Engineer: The target is a DUF4145 domain-containing protein from Paenibacillus.

Target sequence: MWISKANLNLNDLIDKQYLLYSALSRIYSCYDKISRYLANHYPEYSDIKYFQDFEKISTKSSMVNIIKEVLNDKQYKLLNELRNDIYHNLRAGALHGDEGLKYYNNYLFIIVFENTKKIFDLIEYLSIKSNHKVGRNEPCPCGSRLKYKKCCG

Starting minibinder sequence: MDEFDIFFFDDDFDEVFKEMYEEFLEYFSDADDPEDLIIFALYVFAYRADYFLDDLLENPEVDKKSLKKARKAWRKFFKVYEKRQKQ

Predicted structure:
């Protein structure tokens, strides 16, 4: 821990990195929780243990297609690599002083941001599938989640 | 930085995340750069997603109103980020 929370300074590049790693850990946990939710509520997914296990599912459905799009996305793959190599992720301060640290913090930010967006998109999809039909005419519930990524406003 | 204040003073922000934001302000007294608040906002949304999924896994009667508030706040954050990326 860098310092007590009373002494954290957002202008400090190391404190920024700490926040980004904390968010990364939370977002990775979210993917596993989504897979657990699906395994608990859909008998066809009862054998799924990890989010990556959806690669093995041959059934073609909107849900499986959306999940496979995430699994194949560069930013998800980078998140998964960072989680598996935690020691290298914590060595950012050894890179090249302030410029190296700024570069690495931006790299982390993009990974965390893009995966947080994917998680909220998945949560929104699960929310729509679980409760109502009115969402067909709303921008959020379209089957073209790819379109939503392009149009984000 | 008034654009970023809308994420944290909106009535749509639920009680857990209001407490996190208020605690953040006590600890980050020199947060005056909009870029720094974007990093904090991202941290908050990652935790909000994680808390929601915990609730969803343990209690099917999860407060959907709280989820709707978080998604509304996330969309506002996304719009602010997109404007910044244009510069």
């Amino acid at each position: 821990m860098w310092i007590s929370k009373a002494n954290l300074n957002l202008n400090d590049l190391i404190d920024k990195q700490y926040l980004l790693y904390s968010a990364l850990s939370r977002i990775y946990s979210c993917y596993d929780k989504i897979s657990r939710y699906l395994a608990n509520h859909y008998p066809e997914y009862s054998d799924i243990k990890y989010f990556q296990d959806f690669e093995k599912i041959s059934t073609k459905s909107s849900m499986v297609n959306i999940i496979k799009e995430v699994l194949n996305d560069k930013q998800y793959k980078l998140l998964n690599e960072l989680r598996n190599d935690i020691y290298h992720n914590l060595r950012a301060g050894a890179l090249h002083g302030d410029e190296g640290l700024k570069y690495y913090n931006n790299y982390l930010f993009i990974i965390v941001f893009e995966n947080t967006k994917k998680i909220f998109d998945l949560i929104e999809y699960l929310s729509i599938k679980s409760n109502h039909k009115v969402g067909r005419n709303e921008p959020c519930p379209c089957g073209s989640r790819l379109k939503y990524k392009k149009c984000c406003g | 930085m008034d654009e970023f204040d809308i994420f944290f003073f909106d009535d749509d922000f639920d009680e857990v995340f209001k407490e996190m934001y208020e605690e953040f302000l006590e600890y980050f007294s020199d947060a005056d750069d909009p870029e720094d608040l974007i990093i904090f906002a991202l941290y908050v949304f990652a935790y909000r997603a994680d808390y929601f999924l915990d609730d969803l896994l343990e209690n099917p009667e999860v407060d959907k109103k709280s989820l709707k508030k978080a998604r509304k706040a996330w969309r506002k954050f996304f719009k602010v980020y997109e404007k910044r990326q244009k510069q």

Analyst: All structures and outcomes here are computed predictions, unconfirmed by experiment.

Engineer: The first trial is I39V. In the binder's third helix, I39 rests against target K16, L19, L20 and F109. What happens?

Analyst: The design ranks about level with the starting sequence, which remains the parent. Valine gives up target K16 but still reaches L19, L20 and F109. A shorter branched side chain apparently covers this hydrophobic patch well enough.

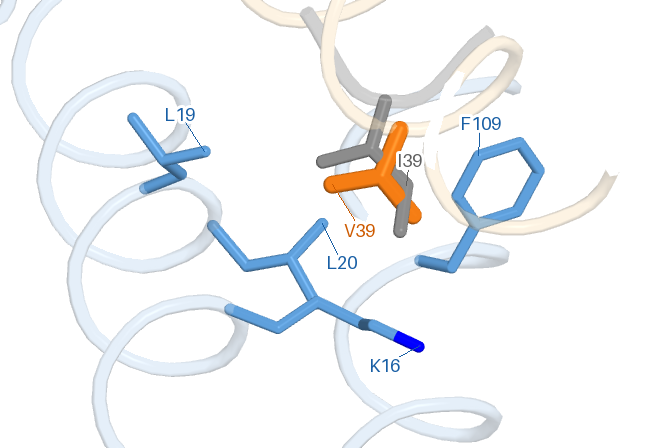
I39V beside target K16, L19, L20 and F109, with the old side chain gray, the new one orange and target residues blue. Here and below, any dashes link polar atoms that lie close in one sampled model; the text counts only contacts that most of the models share.

Engineer: In the same helix, L53 sits among target C30, K33, I34 and I123. What does L53F do?

Analyst: It ranks lower than the parent sequence. Phenylalanine has the same neighbors, but the binder shifts: its L67 picks up target S127, while its W74 loses target F113 and T116. The rigid ring probably fits only by displacing the binder.

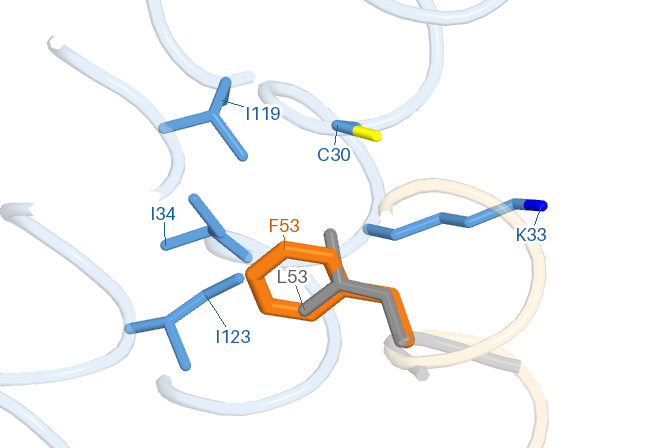
L53F with target C30, K33, I34, I119 and I123.

Engineer: How about F24Y, in the second helix, where the phenylalanine touches target L10?

Analyst: The ranking hardly moves. Tyrosine meets target L19 instead, and exchanging one leucine contact for another looks like an even trade.

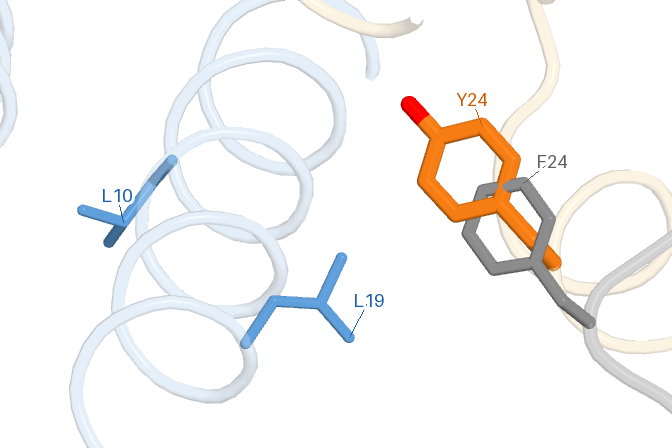
F24Y with target L10 and L19.

Engineer: R75, in the binder's fourth helix, forms a salt bridge with target E124. What comes of R75Y?

Analyst: It ranks much the same. Tyrosine finds no lasting partner on the target, and the binder settles differently. That salt bridge seems dispensable, perhaps because water competes for exposed charges.

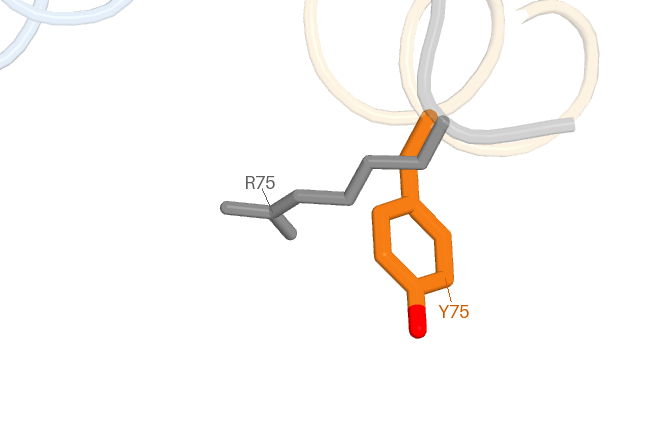
R75Y, with the old binder overlaid on the new pose and no target residue near enough to draw.

Engineer: And Y47Q? The tyrosine, in the third helix, lies against target R26.

Analyst: There is no real change in rank. Glutamine also lies along target R26, and binder L67 gains target S127. The arginine apparently does not need an aromatic partner here.

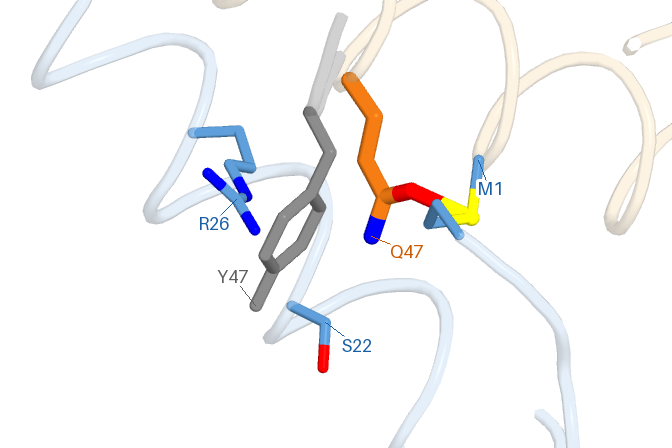
Y47Q with target M1, S22 and R26.

Engineer: Back at binder L53, among target C30, K33, I34 and I123, how does L53W fare?

Analyst: This replacement ranks lower. Tryptophan keeps those neighbors and adds target Y37 and L126, while binder L67 reaches target S127. More contact need not mean a better fit: with both aromatics falling behind, the site seems shaped for leucine's smaller side chain.

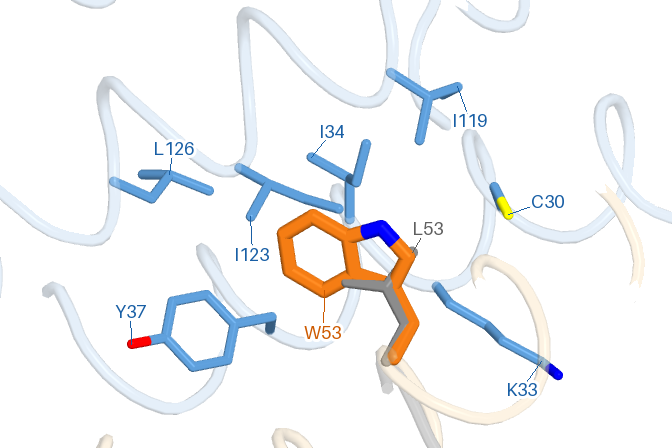
L53W with target C30, K33, I34, Y37, I123 and L126.

Engineer: P60, in the loop between the binder's third and fourth helices, has no consistent contact with the target. What about P60G?

Analyst: It ranks higher and becomes the parent sequence. Glycine only grazes target Y37 and S130, but binder F52 now meets target F120. Proline restricts the backbone, whereas glycine allows unusual turns, so a freer loop may let the neighboring helix settle better.

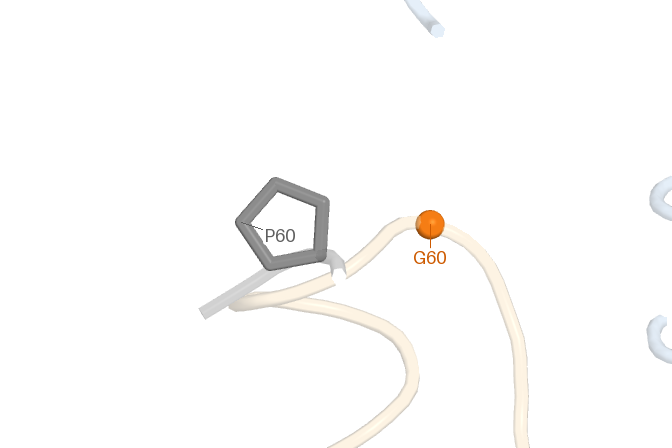
P60G, with no target residue near enough to draw.

Engineer: In the current parent, Y27 of the second helix touches target D15. What follows from Y27M?

Analyst: The design ranks higher, so the parent sequence now carries both P60G and Y27M. Methionine keeps target D15 and adds Y18 and L19. The binder also repositions, and its R71 trades packing against target E124 for contact with F120 and a salt bridge to D121. A flexible, nonpolar chain plausibly follows this surface better than a stiff ring.

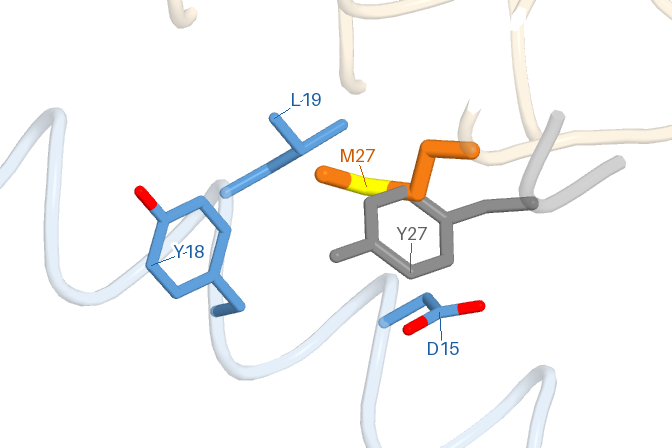
Y27M with target D15, Y18 and L19.

Engineer: D30R reverses a charge in the following loop, where the aspartate holds nothing on the target. Does that matter?

Analyst: It does, as the design ranks lower. Arginine finds no partner either, but the binder moves, its M27 losing target Y18 and L19 and its F28 losing target D15. The replacement may disturb the loop that positions them.

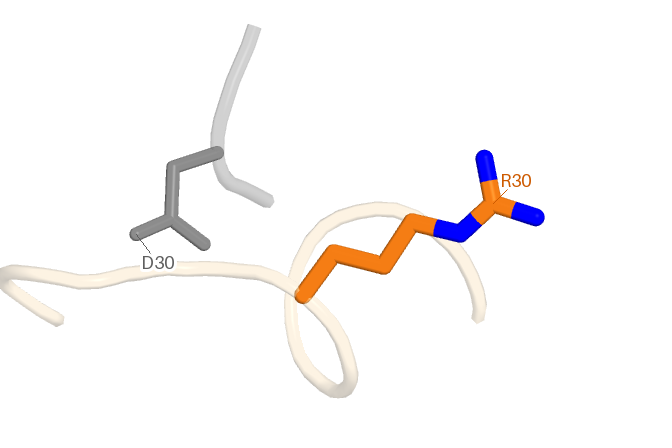
D30R, with the old binder overlaid on the new pose and no target residue near enough to draw.

Engineer: Binder A70, in the fourth helix, just brushes target F120. How does A70V compare?

Analyst: It comes out lower. Valine makes firmer contact with target F120, but binder R48 loses that ring, and binder M27 and F28 lose target L19 and K16, respectively. The extra bulk may act as a wedge, and valine also suits a helix less well than alanine.

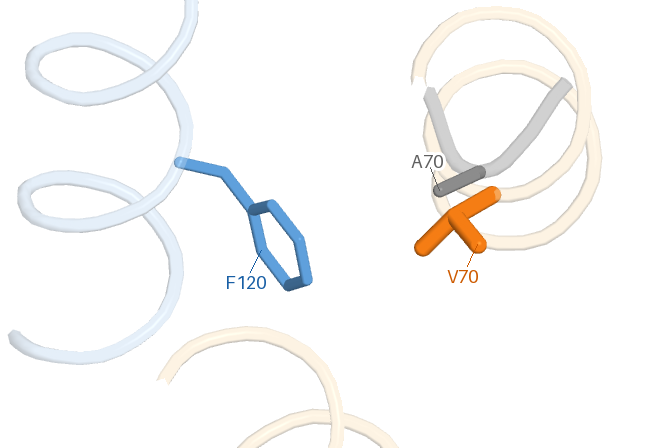
A70V with target F120.

Engineer: What about Y47F, where the binder's tyrosine leans on target R26?

Analyst: The two rank about equally. Phenylalanine keeps that contact, so the hydroxyl seems to contribute little, consistent with glutamine also being tolerated.

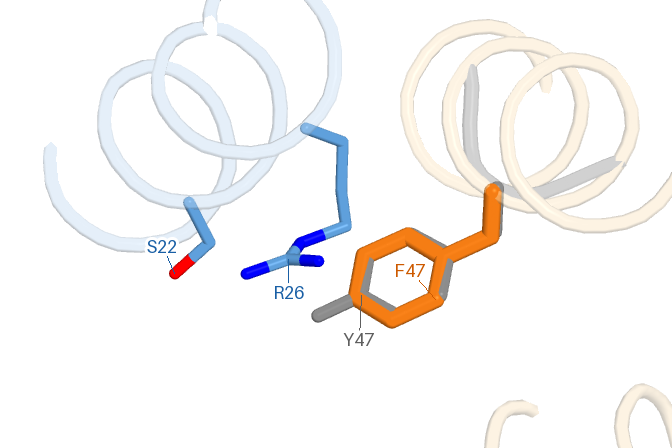
Y47F with target S22 and R26.

Engineer: Late in the third helix, L57 touches target K33, R36 and Y37. What does L57F bring?

Analyst: A lower rank. Phenylalanine retains target R36 and Y37 but loses K33. Farther away, binder M27 loses target Y18 and L19, and binder F28 loses target D15. A ring that fits poorly here could unsettle the other end of the interface.

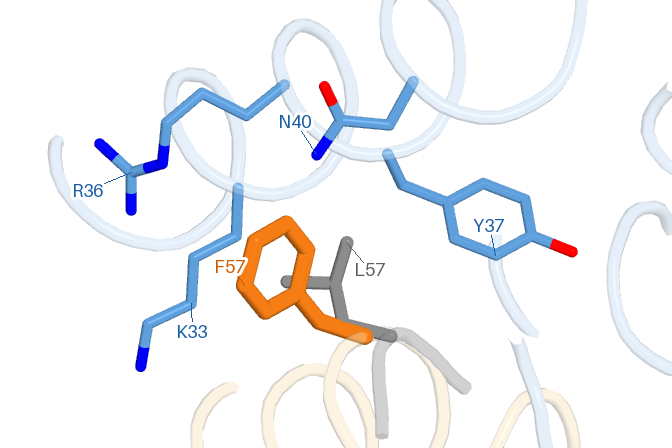
L57F with target K33, R36, Y37 and N40.

Engineer: K86, near the binder's C-terminus, makes no sustained contact with the target. What is the result of K86A?

Analyst: The rank is essentially unchanged. Alanine also stays clear of the target, as expected for a position outside the interface. Binder R48 loses target F120, without an evident cost.

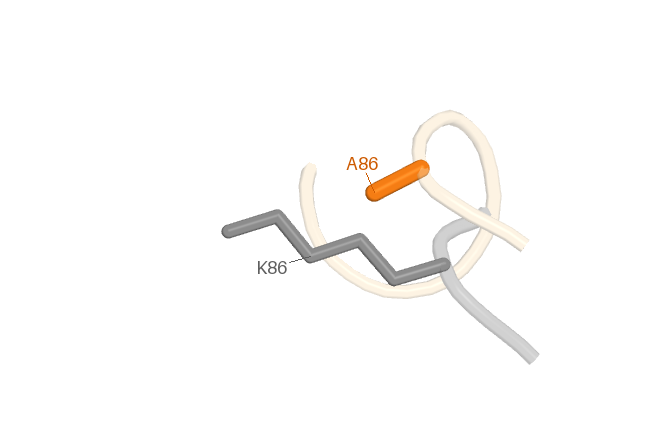
K86A, with no target residue near enough to draw.

Engineer: W74, in the fourth helix, covers target F113, T116 and K117. How does W74M do?

Analyst: It ranks on a par with the parent sequence. Methionine leaves those residues for target F120, which binder L67 now touches too, and binder R71 packs against target E124 again. These gains may offset the missing ring.

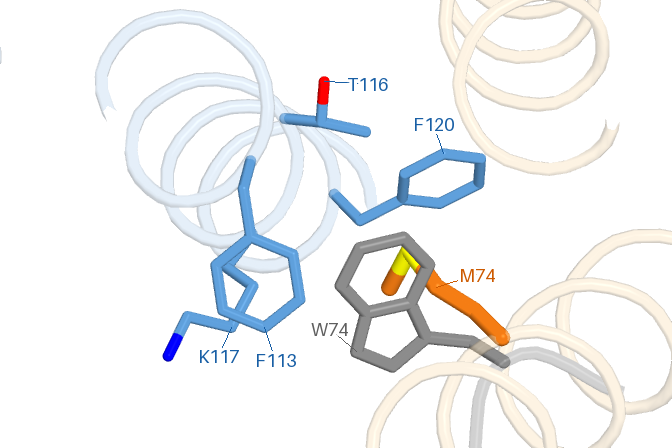
W74M with target F113, T116, K117 and F120.

Engineer: D50, in the third helix, forms salt bridges with target R26 and K33 and a hydrogen bond with S29, and lies against R26 and C30. What about D50E?

Analyst: That ranks lower. Glutamate preserves the salt bridges and hydrogen bond, and now lies against target C30 and K33. Binder Y43 gains target A23, but binder M27 loses target Y18 and binder R48 loses target F120. Since the charge is the same, the extra length probably makes the polar network harder to accommodate.

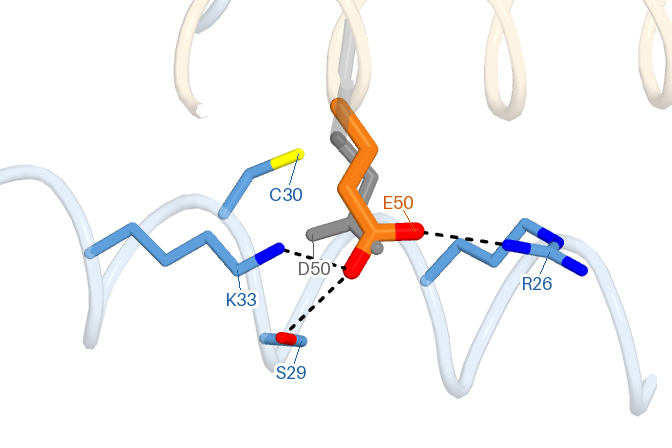
D50E with target R26, S29, C30 and K33.

Engineer: V62, in the binder loop that holds G60, only skims target S127. What happens with V62H?

Analyst: The design ranks far lower. Histidine rests against target S127 and forms a hydrogen bond with it, and binder Y43 and R71 add contacts. However, binder F28, A46 and R48 lose target D15, I27 and F120, respectively. A bigger, polar side chain may distort the loop, though the contacts do not fully explain so large a drop.

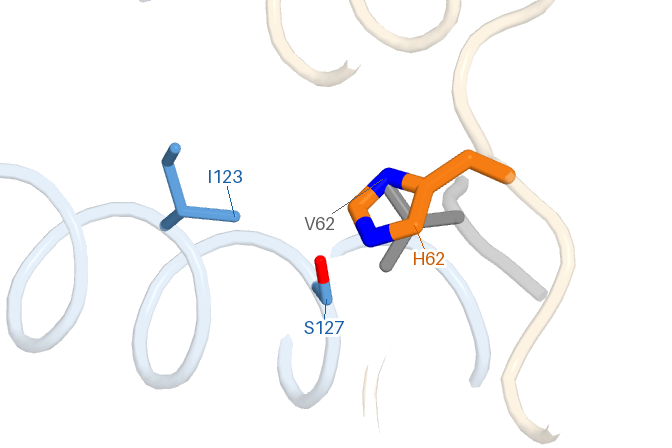
V62H with target I123 and S127.

Engineer: R48, in the third helix, lies against target F120. Where does R48V rank?

Analyst: Lower than the parent sequence. Valine still touches target F120, but the binder shifts. Its R71 gains packing with target E124, while its E35 loses the salt bridge to target K16, its D50 the hydrogen bond to target S29, and its F52 the contact with target F120. Arginine's long, helix-friendly chain may support an arrangement that valine cannot.

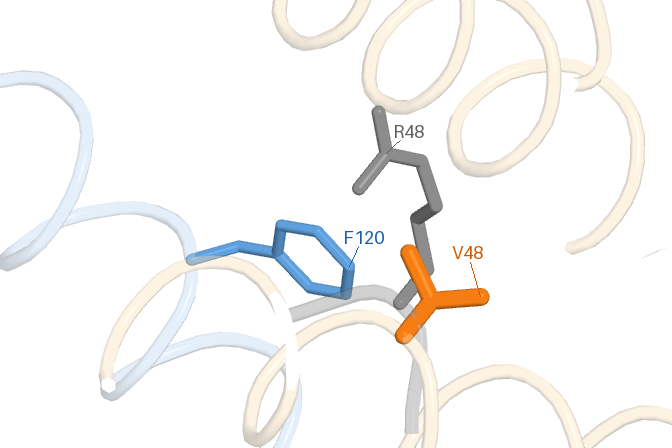
R48V with target F120.

Engineer: Early in the fourth helix, K64 lightly touches target S127 and N131. And K64T?

Analyst: It makes no appreciable difference to the rank. Threonine brushes the same residues, suggesting that this edge needs neither lysine's length nor its charge.

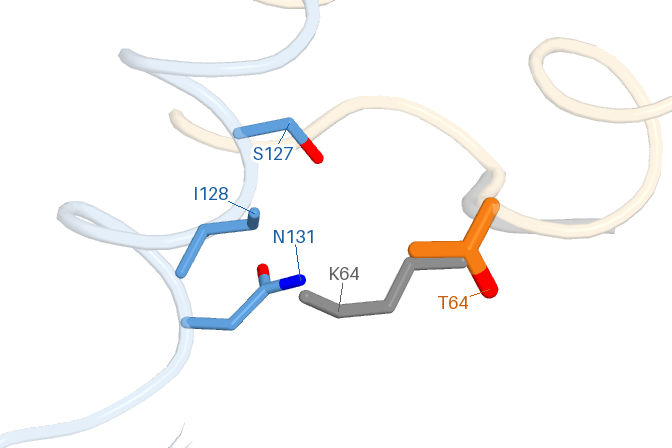
K64T with target S127, I128 and N131.

Engineer: E35, early in the third helix, rests against target I3 and S4, forms a hydrogen bond with the S4 backbone and makes a salt bridge with K16. How does E35D turn out?

Analyst: It ranks about the same. The shorter aspartate loses those interactions and keeps only a glancing contact with target K16. The contacts do not explain why this costs so little.

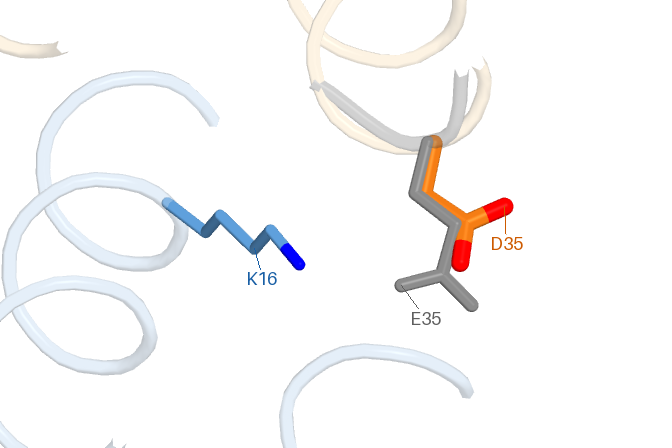
E35D with target K16, the old binder overlaid on the new pose.

Engineer: Which design is best overall?

Analyst: The one carrying just P60G and Y27M. It ranks far higher than the start, and its interface is confidently predicted.

Its sequence is: MDEFDIFFFDDDFDEVFKEMYEEFLEMFSDADDPEDLIIFALYVFAYRADYFLDDLLENGEVDKKSLKKARKAWRKFFKVYEKRQKQ

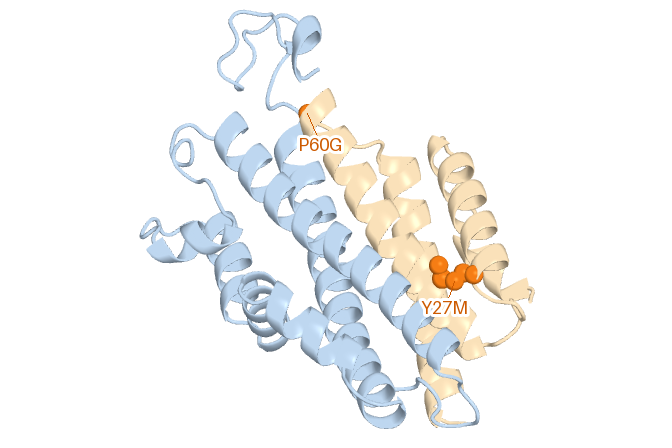
The whole final complex, with the target pale blue, the binder pale orange and the side chains that differ from the start as orange spheres.

Engineer: So what does this target want from a binder?

Analyst: The predictions favor a largely hydrophobic helical face with a well-fitted acidic center. In the binder's third helix, I38, I39 and L42 cover the patch around target F109, F45, A49 and F52 meet target F120, and L53 and L57 sit by target K33. From the fourth helix, W74, F77, F78 and Y81 gather around target F113. Many of these positions are untested, so their role is inferred from contacts alone.

Among the binder positions tested, the predictions favor flexible methionine at 27, against target Y18 and L19, and glycine in the loop at 60. They prefer the short aspartate at 50, between target R26 and K33, along with arginine at 48 and leucine at 53 and 57. Positions 24, 35, 39, 47, 64, 74, 75 and 86 tolerate the replacements tried, without gaining.

They disfavor aromatic rings at 53 and 57, a longer acid at 50, valine at 48 or 70, arginine at 30 and especially histidine at 62. A new local contact appears worth little if the rest of the binder sits less well.